Substitutions in a minibinder against RecQ helicase

The target was a segment of RecQ, an ATP-dependent DNA helicase from Mycolicibacterium bacteremicum. Its site comprised an exposed strand, a largely hydrophobic patch beside it and an extended loop near the N-terminus.

Target sequence: MVRREIIDRLSLREPRVLASGFDRPNLCLQVRRHADDAGKRQAVLSATAELAGPVLLYTATRKDAERYAEELSSAGRSTAAYHAGMTARQRDAVHRRFRDDEVEIVAATLAFGMGVDKPNVRAVVHASIPGSLDGYYQQIGRGGRDGDPALALLF

Starting binder, 94 residues: GIPRNTVYLFKKNGKITLRDVNLDDPELRKKVESGKDVPYSIIYAVHFVILEYWVKTGMDKDKLIEIAKKVFKDEEFKKNAIELVNEKYDEYHQ

In silico complex, binder last:
Amino acid sequence: MVRREIIDRLSLREPRVLASGFDRPNLCLQVRRHADDAGKRQAVLSATAELAGPVLLYTATRKDAERYAEELSSAGRSTAAYHAGMTARQRDAVHRRFRDDEVEIVAATLAFGMGVDKPNVRAVVHASIPGSLDGYYQQIGRGGRDGDPALALLF
Amino acid sequence: GIPRNTVYLFKKNGKITLRDVNLDDPELRKKVESGKDVPYSIIYAVHFVILEYWVKTGMDKDKLIEIAKKVFKDEEFKKNAIELVNEKYDEYHQ
Repeated sequence: MVRREIIDRLSLREPRVLASGFDRPNLCLQVRRHADDAGKRQAVLSATAELAGPVLLYTATRKDAERYAEELSSAGRSTAAYHAGMTARQRDAVHRRFRDDEVEIVAATLAFGMGVDKPNVRAVVHASIPGSLDGYYQQIGRGGRDGDPALALLF
Repeated sequence: GIPRNTVYLFKKNGKITLRDVNLDDPELRKKVESGKDVPYSIIYAVHFVILEYWVKTGMDKDKLIEIAKKVFKDEEFKKNAIELVNEKYDEYHQ
């Protein structure tokens, strides 16, 4: 294991021990801060639109999932919304399309992820701060299960 | 282009603070991108940003302190996380 000290003057312990057993060395975690909600929304859209798929974009509300999916689709990125307000048939269709590379981005509330078997998710983006750390770890853990580099990006 | 900023932990004189860093610096970017491991400062920056946000939105202070105690096994990080919660709670809520 390579311990990289970006600021060589920091004496930090190994992240996996300090972060209660999270062990995904191929995940690159980033967080970005923004002054207001409008700037954040634009930053989420811009960053997500530039990421290579497959991408999971987690949103706080069903309305945001739908809005991001519409906006990303308008930007040329095949995106489907996923949330509990959809029928089971609609949710199953999103799962299959994502699995089969027919959709490159899923914009979803926390309902998305049960039964997802997609080893090559290249990025997991959170459009808002998660409500729990356990949930956050579970969501970003869906990235890069194939062991290749993947990004976990929090706004 | 898109800003390439991310948040890192910076330690000076025993105090840990959050710092926005520009990844357009080639030496810093090379260090971040060269390893399979997430740099220490990035992983903990994510956790500190989450805690600060929960303070700002009014999550119960005692609950936040208990979360910080559970998440960090290392006493230095646990102490700094609790200090962050206390400082930011006073800043946002008096």

All structures and outcomes here are model-based predictions, and none was tested experimentally.

Initially, the binder's first strand paired with the target backbone at V31, while its second helix lay against target L29, V31, I129, L133 and Y136. Each design was built from and compared with the best so far, the incumbent. Substitutions always refer to the binder.

The starting binder received P39A+Y40F+Y53I+D74Y, and the predicted outcome was a steep decline. Binder loop residues P39 and Y40 had rested on target I6 and P15, helical Y53 on target I129, and D74 had grazed target L18. The variant had no reliable placement, so no single substitution could be blamed.

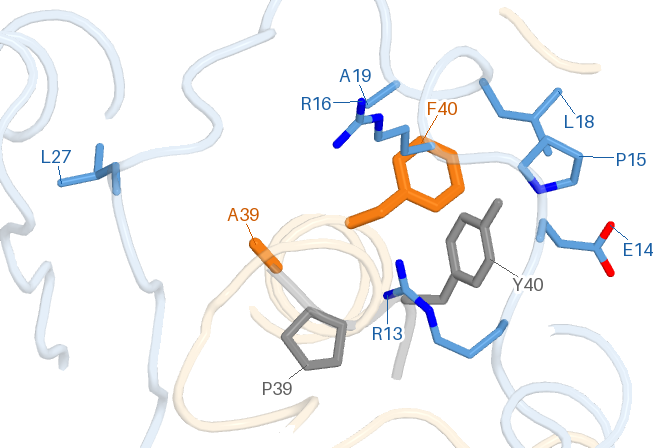
Y40F and P39A near target R13, E14, P15 and R16, with old side chains gray, new ones orange and target residues blue. Each close-up shows one of several predicted models, with close polar atoms joined by dashes; the text goes by what most predictions agree on, which may be fewer bonds.

The L18Y variant probably bound much less strongly. Binder L18, on the second strand, had only brushed target R33, yet with tyrosine the complex could not be modelled convincingly. The larger ring may have disturbed the binder's own packing.

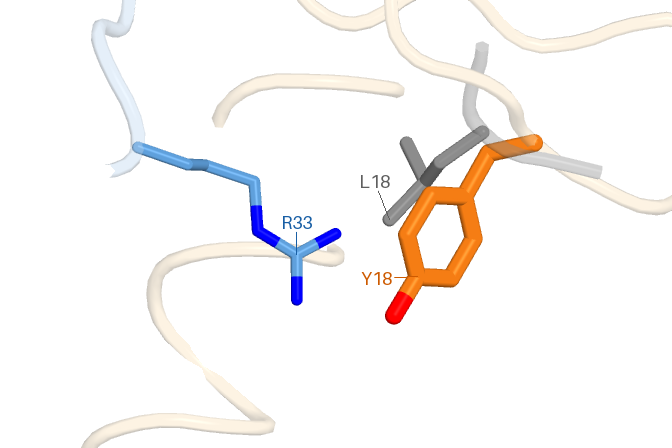
L18Y beside target R33.

When L18D was introduced, predicted binding was greatly weakened. Aspartate might have paired with target R33, but no dependable arrangement emerged. Since both a larger and a charged replacement fared badly, leucine's shape and hydrophobicity may have mattered more than its faint target contact.

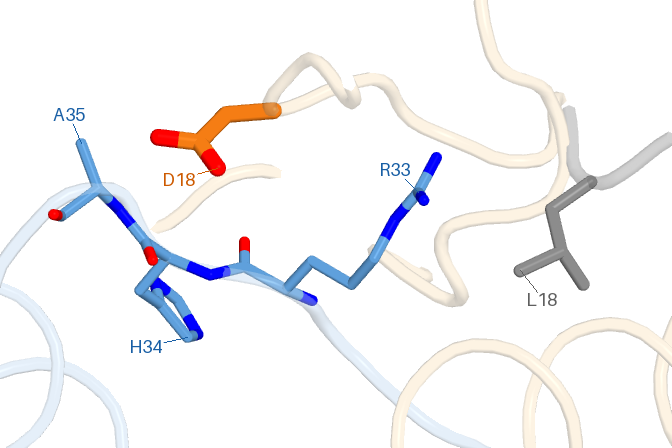
L18D laid onto the earlier design's pose, near target R33, H34 and A35.

The computed outcome of V7P+Y44M+A45R+F72L was a large loss of binding. Binder V7 had hydrogen-bonded backbone to backbone with target V31, Y44 and F72 had touched target L18, the latter barely, and A45 had no lasting contact. The variant's position was uncertain. Proline lacks the amide hydrogen used in strand pairing, making it a plausible but unisolated cause.

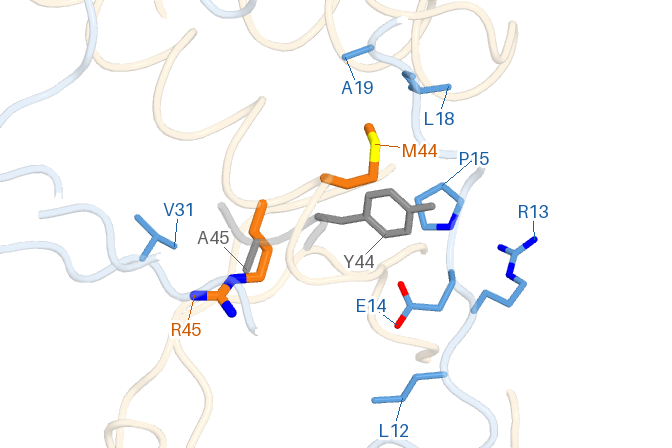
Y44M and A45R near target P15, L18, A19 and V31.

With N5Q+L9I+K11W applied, binding was expected to weaken sharply. All three lay on the binder's first strand, and only N5 had reached the target, grazing R32. No credible complex resulted, which the sparse original contacts did not explain.

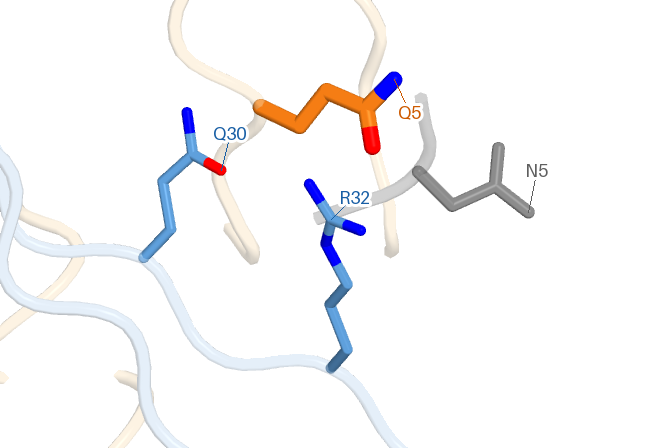
N5Q laid onto the earlier design's pose, near target Q30 and R32.

My reading of the prediction was that Y53H strengthened binding greatly. Histidine, in the second helix, lay against target I129 as tyrosine had, but the binder shifted. Its L18 gained packing on target R33 and its P39 on target L10, while its D20 lost a salt bridge to target R33 and its V46 left target L29. The smaller ring perhaps allowed a better overall seating. This design became the incumbent.

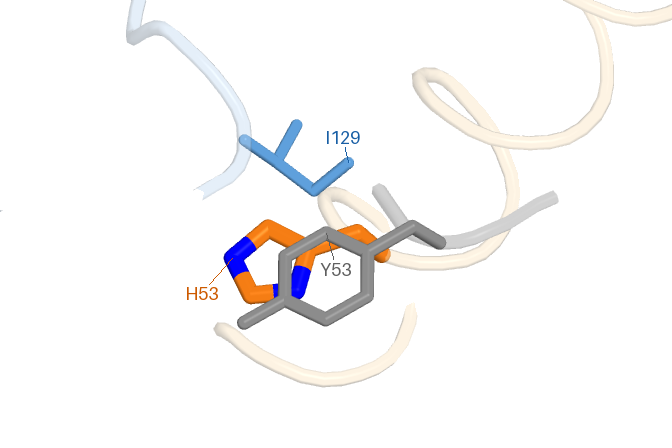
Y53H beside target I129.

The incumbent received E33L+P39N+Y44D+I50M, and the predicted outcome was a decline. Leucine removed a like-charge approach to target E5, but N39 and D44 gave up contacts with target L10 and L18. Binder M50 kept target I129, L133 and Y136 while losing P130 and L154. The binder also moved, breaking its first strand's hydrogen bonds to target V31 at T6 and to target R32 at N5. These losses may have outweighed the relieved repulsion.

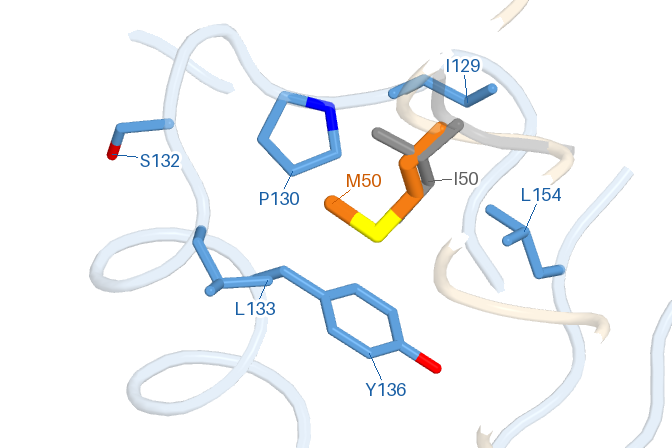
I50M among target I129, P130, L133, Y136 and L154.

The N5I variant probably bound far less strongly. Isoleucine kept this strand position's backbone hydrogen bond to target R32. Binder D20 regained its salt bridge with target R33, while binder L18 lost its packing there. That small exchange did not account for so large a drop.

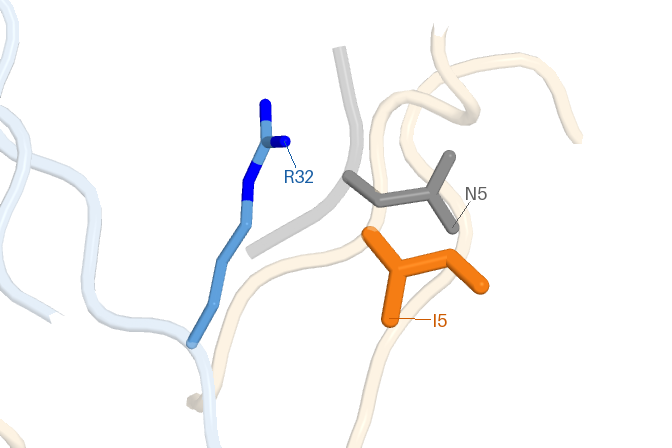
N5I beside target R32.

When E33Q+V38W+A45F was introduced, modelled binding was severely weakened. Glutamine neutralized the binder charge near target E5. The two aromatics replaced a loop valine without steady contact and a helical alanine that just reached target V31. The binder found no trustworthy placement, possibly because the added bulk did not fit.

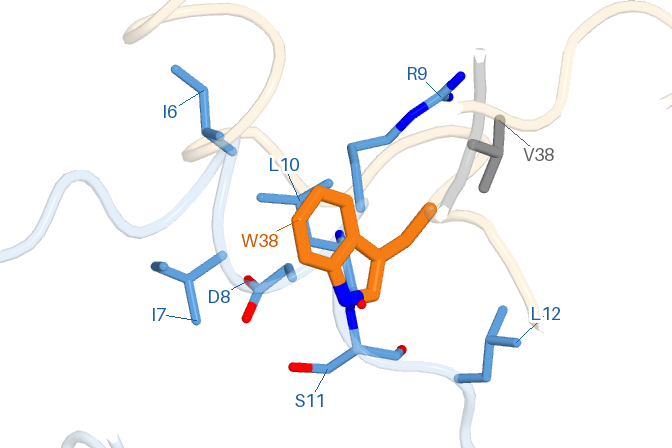
V38W laid onto the earlier design's pose, near target residues I6 through L12.

The computed outcome of I2V+N5I+I50M was a gain in binding. At the binder's N-terminus, position 2 moved from target L51 to E50, and I5 retained the backbone bond to target R32. Flexible, hydrophobic M50 covered target I129, P130, L133 and Y136, though not L154. N5I had fared badly alone, so its effect evidently depended on context, and no one substitution could take the credit. All three were carried forward.

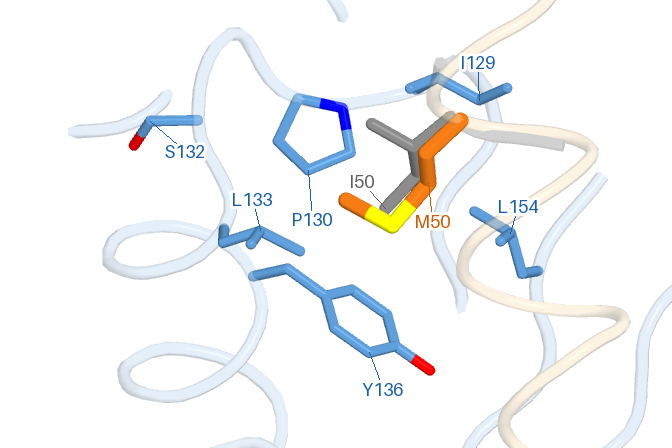
I50M with target I129, P130, L133, Y136 and L154.

With P3L+I5N+I42N+M59F applied, binding was expected to weaken. Binder L3 brushed target R32, and N5 kept the backbone bond there. Helical N42 added a hydrogen bond to the target L29 backbone, and F59, in a loop, settled on target G131. The binder shifted toward target L12 but lost its T6 hydrogen bond to target V31 and contacts with target E50 and R33. The new contacts apparently did not compensate.

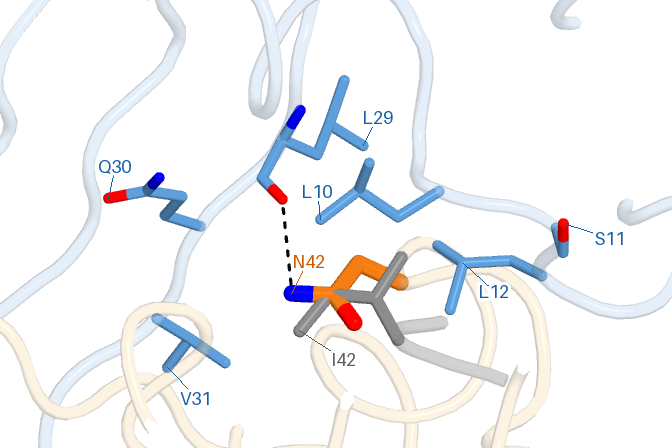
I42N near target L12, L29, Q30 and V31.

I took the prediction to mean that Y44V weakened binding greatly. Binder Y44, in the second helix, had only skimmed target E14, and valine made no steady contact. The binder repositioned, gaining packing on target L29, L133 and L154 but losing its N-terminal contacts with target Q30, R32 and E50. The long aromatic side chain may have helped set the binder's orientation.

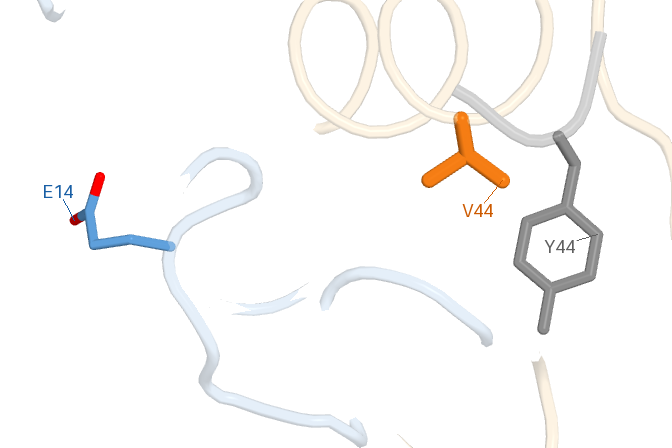
Y44V beside target E14.

The incumbent received P3E+Y44K+V49A+E52I, and the predicted outcome was a large decline. Binder P3 and E52 had lacked steady contacts, Y44 had grazed target E14, and V49 had rested on target V31. No reliable complex was obtained. Losing the tyrosine and trimming a hydrophobic contact were both possible causes.

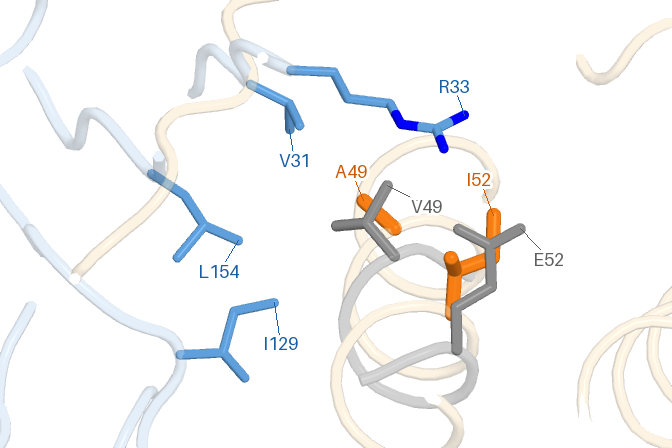
V49A and E52I laid onto the earlier design's pose, near target V31, R33, I129 and L154.

The K70R variant probably bound about as strongly as the incumbent. Lysine, in the binder's third helix, had no lasting target contact, and arginine barely reached target L133. This peripheral position seemed to accept either positive side chain, and the substitution was not kept.

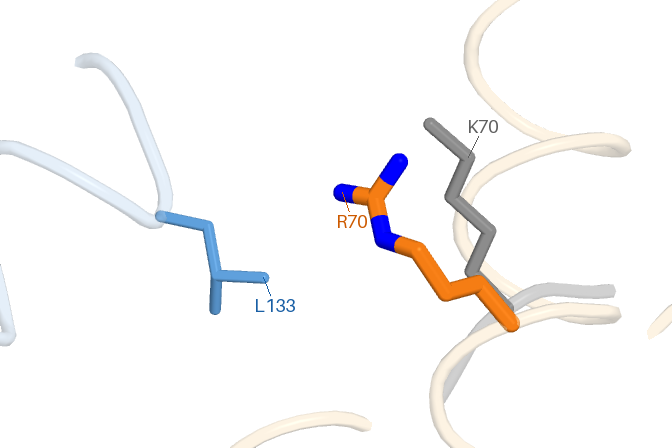
K70R beside target L133.

When I16L+K31E+I42G+M59Y was introduced, predicted binding improved. Binder positions 16 and 31 stayed clear of the target, and G42 gave up most of isoleucine's contact with target L29. Binder Y59 lay on target G131 and hydrogen-bonded to its backbone, where methionine had scarcely reached. The binder shifted, with V2 trading target E50 for Q42 and A43, and R4 meeting target R32, while the I5 bond to target R32 and T6 packing on target Q30 disappeared. Glycine may have made room and tyrosine supplied an anchor, but neither was tried alone. This design became the incumbent.

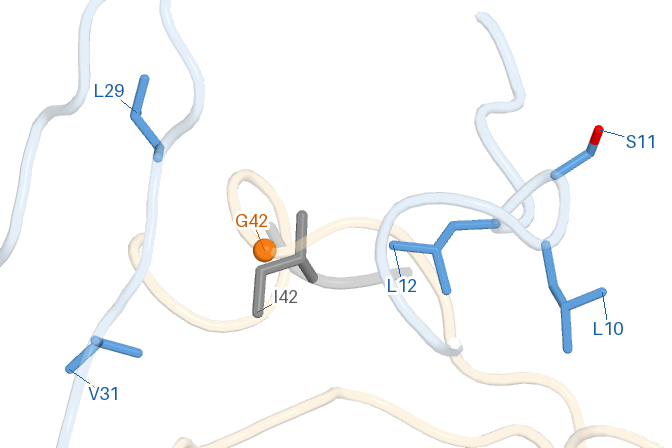
I42G near target L10, L12, L29 and V31.

The computed outcome of V7Q+H53F+K73L was a large loss of binding. Binder Q7 kept the strand pairing with target V31 and added a hydrogen bond to the target R33 backbone, but lost valine's packing on V31. Binder F53 still touched target I129. In a binder loop, K73 had paired with the target V17 backbone and packed on target V17, L18 and A19, whereas leucine only packed on target R16 and L18. The binder moved, and its N-terminus left target Q42 and A43. Losing the loop pairing may have contributed.

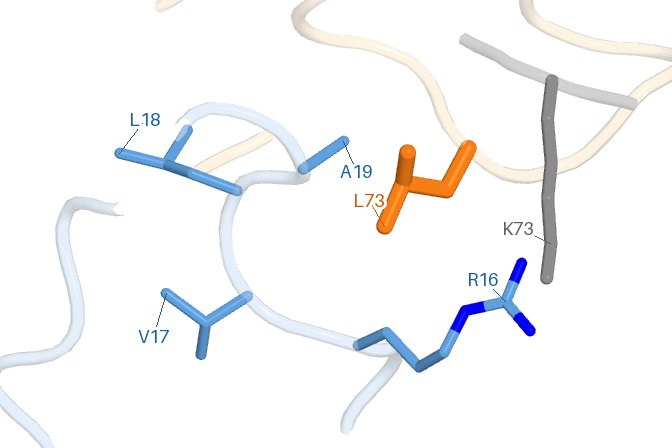
K73L near target R16, V17, L18 and A19, with the old binder laid onto the new pose.

With E33T applied, binding was expected to remain essentially unchanged. This first-helix position exchanged contact with target I6 for target L10, while binder V32 and V38 lost contacts with target L10 and R13. The rearrangement appeared roughly neutral and was not kept.

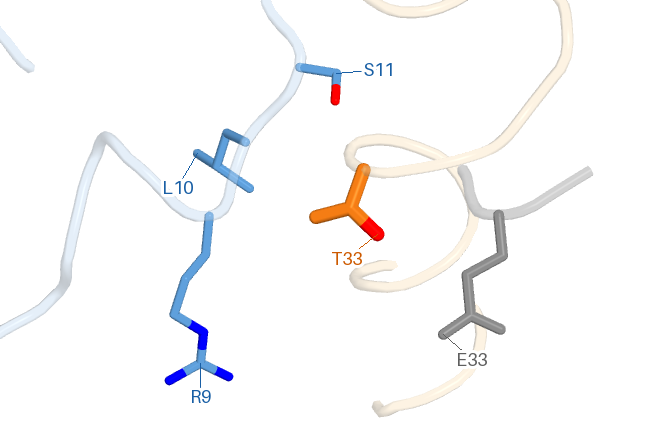
E33T near target R9, L10 and S11, with the old binder laid onto the new pose.

The best design overall carried I2V+N5I+I16L+K31E+I42G+I50M+Y53H+M59Y. It had a confidently modelled interface and was predicted to bind far better than the starting binder.

Final binder: GVPRITVYLFKKNGKLTLRDVNLDDPELRKEVESGKDVPYSGIYAVHFVMLEHWVKTGYDKDKLIEIAKKVFKDEEFKKNAIELVNEKYDEYHQ

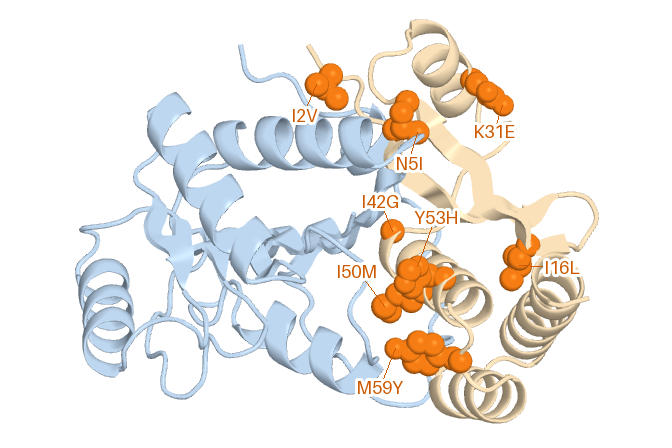
The whole final complex, with the target pale blue, the binder pale orange and side chains that differ from the start as orange spheres.

The predictions favored a binder that paired backbones with the target: I5 and V7 with target R33 and V31, P39 and S41 with target R13, and K73 and V71 with target V17 and A19. Between these, hydrophobic binder residues I43, V46, V49 and M50 covered target L18, L29, V31, I129, Y136 and L154, with small G42 alongside.

They also favored rings capable of hydrogen bonding around that patch. Binder Y44, W54 and Y59 bonded to the target backbone at P15, P130 and G131, and binder H47 to target Y137. Histidine at binder position 53, against target I129, was the only substitution predicted to help on its own. Acidic binder residues D20 and E52 complemented target R33.

The clearest things to avoid were tyrosine or aspartate at binder position 18, valine at 44, and isoleucine at 5 without its accompanying substitutions. Proline in the pairing strand, bulk at 38 or 45 and leucine at 73 were suspect, but appeared only in combinations. Extra hydrogen bonds did not ensure a predicted gain, and a residue with little target contact was not necessarily safe to replace.